# Shaping a nanobody against the VAV3 SH3 domain

The target is the SH3 domain of the human guanine nucleotide exchange factor VAV3: PGLPKMQVIRNYSGTPPPALHEGPPLQLQAGDTVELLKGDAHSLFWQGRNLASGEVGFFPSDAVKPCPC

The starting nanobody, numbered sequentially along its chain, is: QVQLVETGGGLVQPGGSLRLSCTASGFTSTYYGDNWVRQAPGKGLEWLSSIRSSNGATTYADSVKGRFTISRDNAKNTLYLQMNSLQPDDTAVYFCARLVLSSSSPPAMYWGQGTQVTVSS

This is the structural model for those sequences.
Amino acid sequence: PGLPKMQVIRNYSGTPPPALHEGPPLQLQAGDTVELLKGDAHSLFWQGRNLASGEVGFFPSDAVKPCPC
Amino acid sequence: QVQLVETGGGLVQPGGSLRLSCTASGFTSTYYGDNWVRQAPGKGLEWLSSIRSSNGATTYADSVKGRFTISRDNAKNTLYLQMNSLQPDDTAVYFCARLVLSSSSPPAMYWGQGTQVTVSS
């Protein structure tokens, strides 16, 4: 139920940055859980909510894996 | 209506092999990738492997790397998990899951009902 959850597999602090038209970067620490809010199968960046911080932003799609939660 | 159906589970002796299948039907959108996940008795879900639809790139959890192989047959719309060198700790219900991403809808993870694998002498 609900939107997919993803587990962060590496830190991300905004480098490389999302495209200007996307939005601000989402800070991630390995082990965090991200709720996936928006994405496209072909996009390098997805939008999510980091459940540890409550923040919403864009992050590299290869920084996460499916969360079995 | 979309559906994922796992088959191929069963009872196997330690050291044995099984191949699981997951047949997808009813999906009309492009998708990001397919996954295998298992749940051992009394435990949480454990991600095992993923395969990306666009380029076939695969990833594996360390616990199964070298023993399990994920693959797809696009003509049959079927995902496979080849499991070798099975041990009792591999006993679990095995699920396939598909991550669907499109710009026009919220992301969604679809799950099959699972197939039981039991490794016991």
């Amino acid at each position: 139920p609900g939107l997919p959850k993803m587990q962060v597999i590496r830190n991300y602090s905004g480098t490389p940055p999302p495209a200007l038209h996307e939005g601000p970067p989402l800070q991630l620490q390995a082990g965090d859980t991200v709720e996936l809010l928006k994405g496209d199968a072909h996009s390098l960046f997805w939008q999510g909510r980091n459940l540890a911080s409550g923040e919403v932003g864009f992050f590299p799609s290869d920084a996460v894996k499916p969360c079995p939660c | 209506q979309v559906q994922l159906v796992e088959t191929g589970g069963g009872l196997v002796q330690p050291g044995g092999s099984l191949r699981l299948s997951c047949t997808a039907s009813g999906f009309t959108s492009t998708y990001y990738g397919d996954n295998w996940v298992r749940q051992a008795p009394g435990k949480g879900l454990e991600w095992l492997s993923s395969i990306r639809s666009s380029n076939g790139a695969t990833t594996y959890a360390d616990s199964v790397k070298g023993r399990f192989t994920i693959s797809r047959d696009n003509a049959k719309n079927t995902l496979y998990l080849q499991m070798n060198s099975l041990q009792p700790d591999d006993t679990a219900v095995y699920f396939c899951a598909r991550l669907v991403l499109s710009s026009s809808s919220p992301p969604a993870m679809y799950w099959g009902q699972g197939t039981q694998v039991t490794v016991s002498s």

All structures and binding effects described here are computed, not measured.

## The CDR3 loop

It seems that L101G, placed in the starting nanobody, is unfavorable to predicted binding. In that first template, L101 rests against target D40, A41 and W46. With glycine, the model cannot place the binder reliably, probably because a nonpolar anchor is gone and the loop is more flexible. The leucine stays.

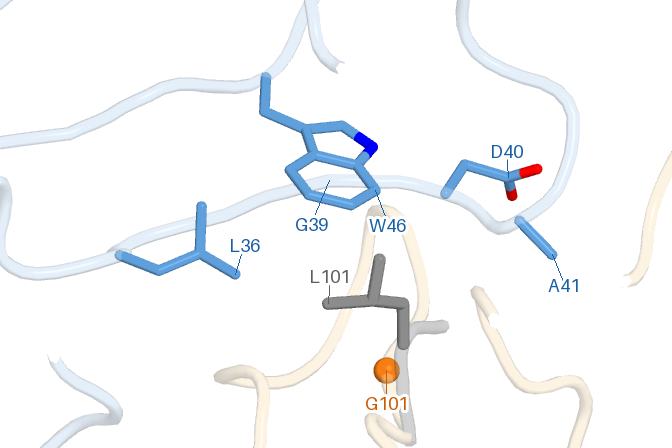
L101G beside target L36, G39, D40, A41 and W46, with the old side chain gray, the new residue orange and the target's residues blue. Each close-up shows one of several predicted models, with close polar atoms joined by dashes; only those that persist from model to model count as bonds in the text.

The A108K design is predicted to associate about as readily as the template. Alanine and lysine both only graze target P4. Contacts shift elsewhere, including a new hydrogen bond from binder R52 to target S61, but with no net benefit, and the mutation is dropped.

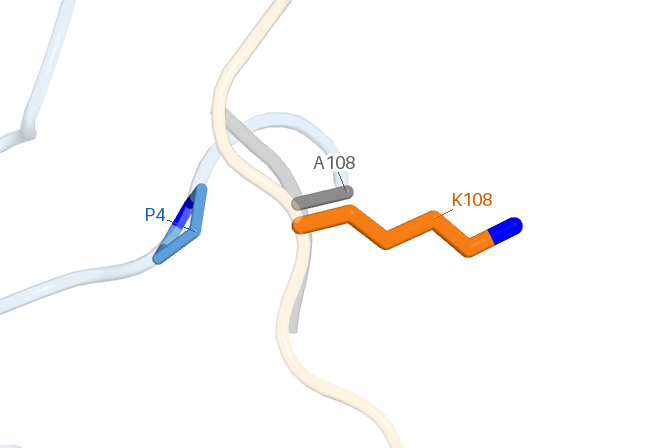
A108K beside target P4.

The binder is next altered by S103H, and its predicted grip stays much as it was. Histidine, like serine, only brushes target G39 and D40, so the ring apparently finds little to hold. The template keeps serine.

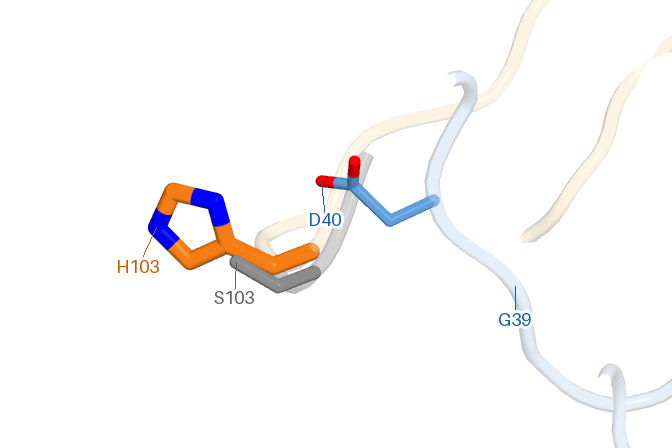
S103H with target G39 and D40.

The model suggests that L99F leaves affinity lower than before. Binder L99 nestles against target P4 and M6, whereas the phenylalanine design has no dependable binding position. Both side chains are hydrophobic, so the trouble may be the size and shape of the ring. Leucine is retained.

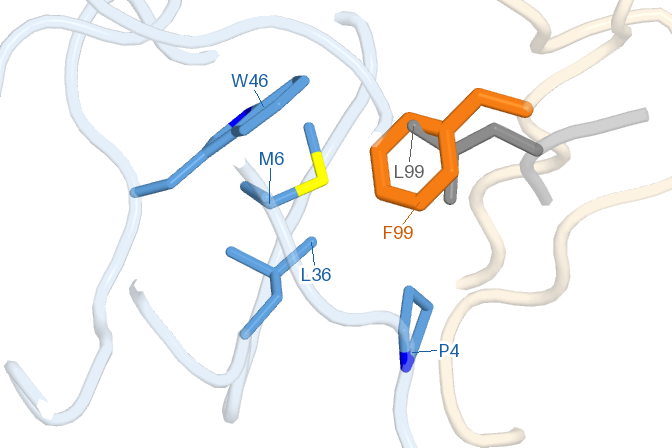
L99F among target P4, M6, L36 and W46.

In the template, M109K appears unfavorable to predicted binding. Methionine lies against target P4 and P66, and with lysine the binder's placement becomes uncertain. A positive charge may be unwelcome beside these prolines, one of which neighbors target K65. The mutation is set aside.

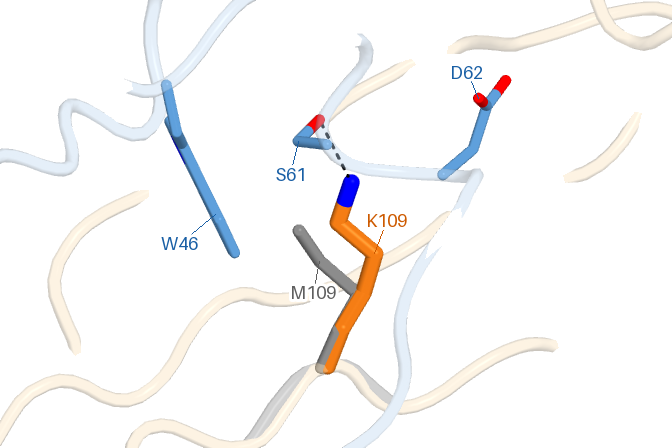
M109K with target W46, S61 and D62, the old binder laid onto the new pose.

With S104T, the binder is expected to associate about as readily as the template. Neither serine nor threonine keeps a lasting contact with the target, which likely explains why an extra methyl group matters so little. Serine stays.

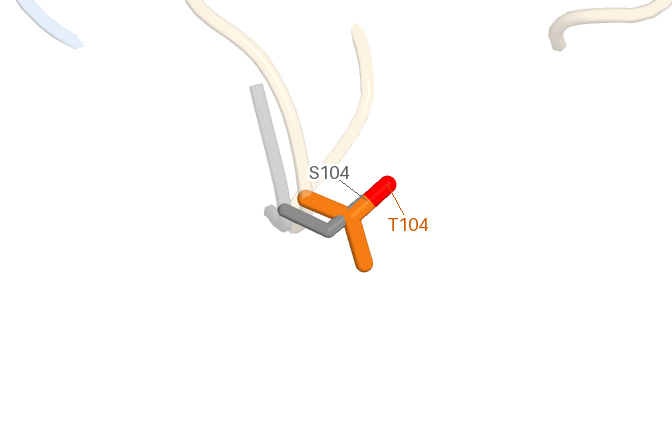
S104T, with no target residue close enough to be drawn.

M109E leaves the modelled grip about the same and is not kept. Glutamate gives up methionine's contact with target P66 and only skims P4, while binder L99 gains target L36 and binder W111 gains target P68. Those gains may compensate. Since glutamate is tolerated, lysine's problem could be the sign of its charge more than the loss of methionine.

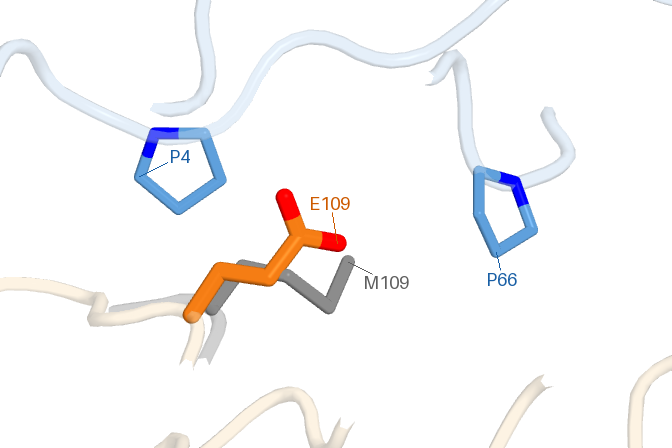
M109E beside target P4 and P66.

According to the model, L99W lowers affinity. Leucine's fit against target P4 and M6 again gives way to an unreliable pose. Both aromatic replacements fare worse, suggesting a space suited to a smaller, branched side chain. The starting sequence remains the template.

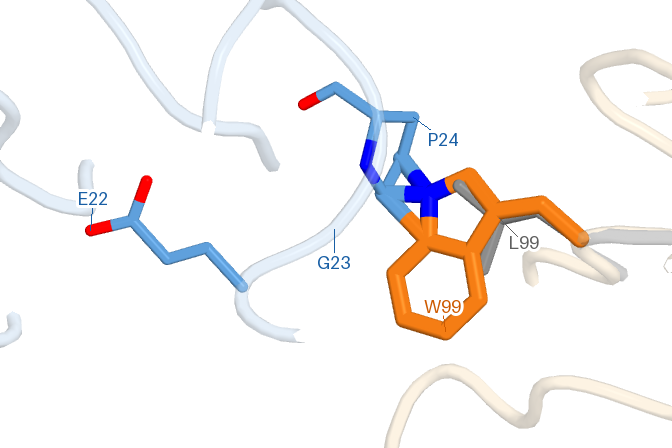
L99W with target E22, G23 and P24, the old binder laid onto the new pose.

## The CDR1 and CDR2 loops

Y31H, in CDR1, seems favorable to predicted binding. Tyrosine makes only glancing contact with target A41, but histidine hydrogen-bonds to target D40 and sits against both D40 and H42. Its compact ring, with a nitrogen able to donate a hydrogen bond, plausibly suits the aspartate better.

The surroundings adjust too. Binder R52 gains a hydrogen bond to target S61, and binder S54 and L99 meet target H42 and L36, respectively. Binder Y32 loses target W46, and binder W47 loses target P68. This design becomes the template.

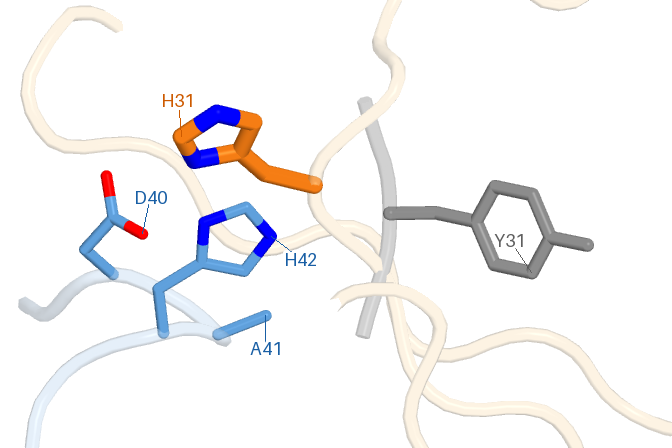
Y31H with target D40, A41 and H42.

Adding S54Y in CDR2 gives a design predicted to associate more readily than the template. Serine touches only target H42. Tyrosine spreads across A41 and H42 and hydrogen-bonds to the H42 backbone, so its reach probably lets it cover more of this target loop. Y54 is carried forward with H31.

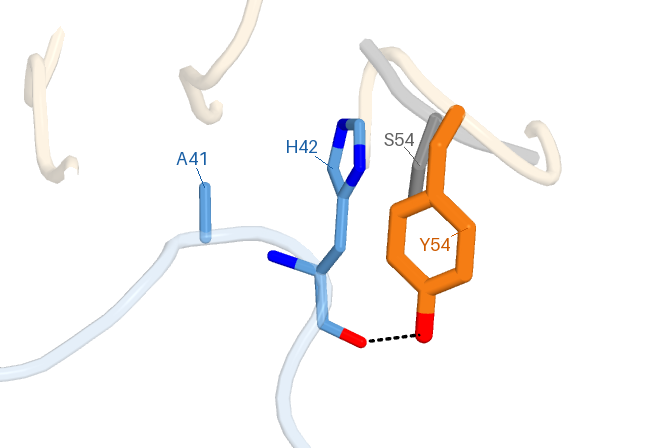
S54Y with target A41 and H42.

The binder is then altered by T59E, and its computed grip is essentially unchanged. Threonine has no stable partner on the target. Glutamate forms a salt bridge with target K65 but also comes close to the negatively charged D62, so attraction and repulsion may cancel. The template keeps threonine.

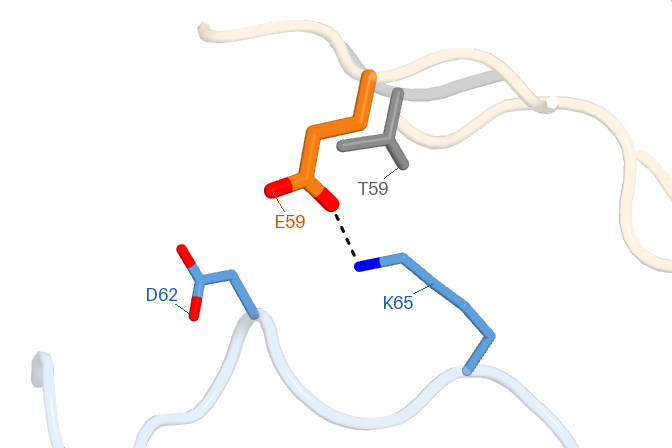
T59E near target D62 and K65.

## Around target P4, H42 and W46

The model suggests that M109L leaves affinity lower than the template's. Methionine reaches both target P4 and P66, while the shorter leucine reaches only P4. Binder W47 also loses P66, and binder R52 trades its hydrogen bond with target S61 for one with the S43 backbone. New contacts from binder T30 to target H42 and binder P107 to target L3 do not rescue the design.

Glutamate loses P66 without a penalty in the earlier template, so the wider rearrangement may matter more than that contact alone. Methionine stays.

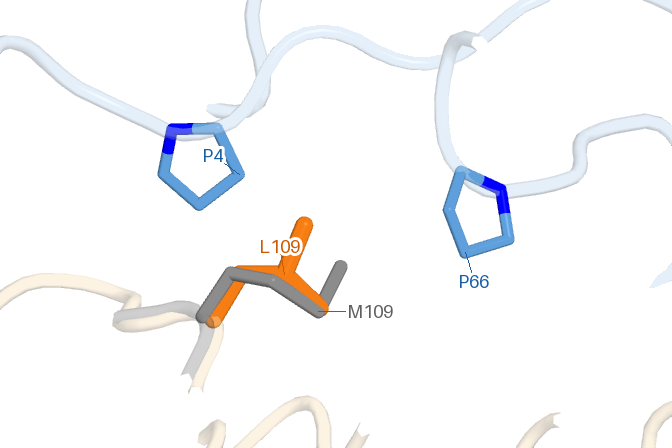
M109L beside target P4 and P66.

The Y54V design is predicted to associate less readily than the template. Valine still touches target H42 but loses tyrosine's contact with A41 and its hydrogen bond to the H42 backbone. Binder R52 gains the backbone of target S43 and binder P107 gains target K38, without making up the difference. Like serine, valine appears too short to span the site, and tyrosine is retained.

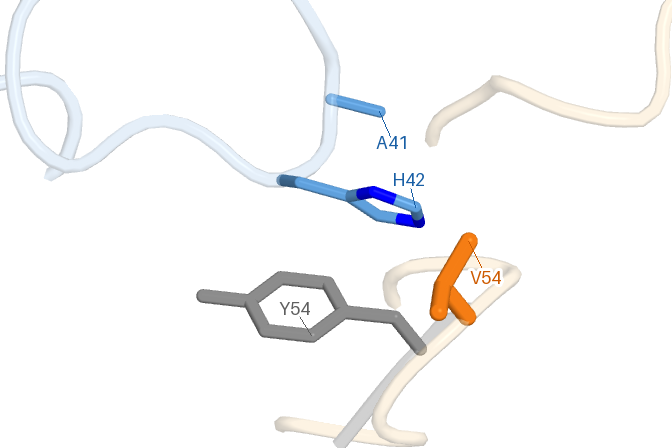
Y54V with target A41 and H42.

G33I alters CDR1, and the predicted grip tightens. Glycine hardly reaches target A41, whereas isoleucine settles against target W46. Covering that large aromatic ring with a branched hydrocarbon probably outweighs the losses elsewhere: binder Y54's hydrogen bond to target H42, binder L99's contact with W46 and binder M109's with target P4. I33 joins the template.

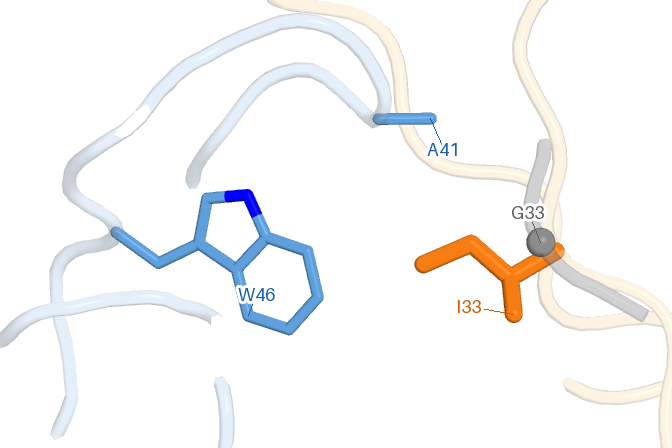
G33I with target A41 and W46.

Placed in this new template, M109L leaves modelled affinity about where it was. Methionine now touches only target P66, and leucine exchanges that for P4. Binder Y54 regains its hydrogen bond to target H42, binder L99 returns to target W46, and binder T59 hydrogen-bonds to target K65. The mutation is not kept, but its earlier penalty is absent, which suggests that its effect depends on the rest of the interface.

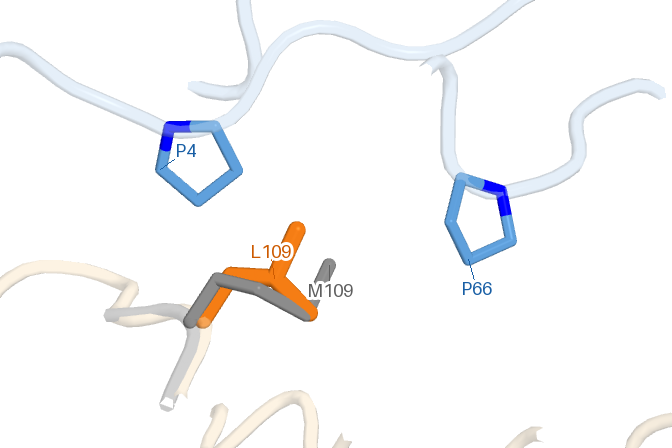
M109L with target P4 and P66.

## The whole interface

The best design carries Y31H+G33I+S54Y. It is predicted to bind far better than the starting nanobody, with moderate confidence in its modelled interface.

Its sequence is: QVQLVETGGGLVQPGGSLRLSCTASGFTSTHYIDNWVRQAPGKGLEWLSSIRSYNGATTYADSVKGRFTISRDNAKNTLYLQMNSLQPDDTAVYFCARLVLSSSSPPAMYWGQGTQVTVSS

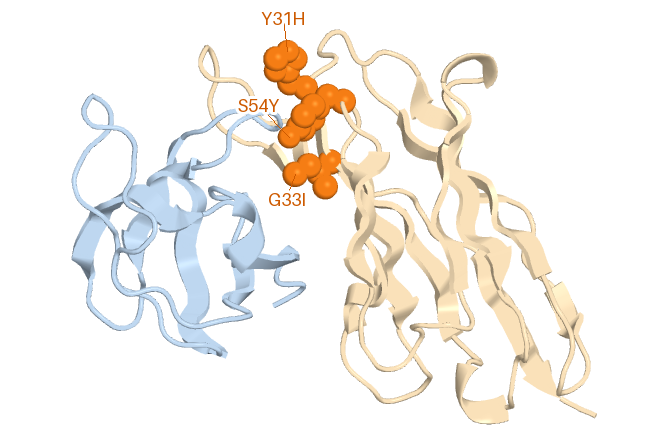
The final complex, with the target pale blue, the binder pale orange and the side chains of Y31H+G33I+S54Y as orange spheres.

The predictions favor a binder that surrounds the target's G39 to H42 loop and covers W46. That calls for a compact hydrogen-bonding ring at binder position 31 for target D40, a large aromatic at 54 for A41 and H42, and a branched hydrophobic side chain at 33 for W46. Binder R52 adds hydrogen bonds to target S61 and the A41 backbone.

In CDR3, they favor leucine at 99, against target P4, M6 and L36, and at 101, against L36, the loop and W46. The backbone of binder residues 101 to 103 hydrogen-bonds to that of target A41 and G39, and binder P107 rests on target P4, L36 and L37. Binder N35, L45, W47 and M109 together cover target K65, P66 and P68.

The predictions argue against glycine at binder position 101, bulky aromatics at 99, short side chains at 54 and lysine at 109, where no replacement tried beats methionine. They show no gain from the mutations tried at 103, 104 and 108, which have little side-chain contact with the target, or from a salt bridge at 59 that also brings like charges together.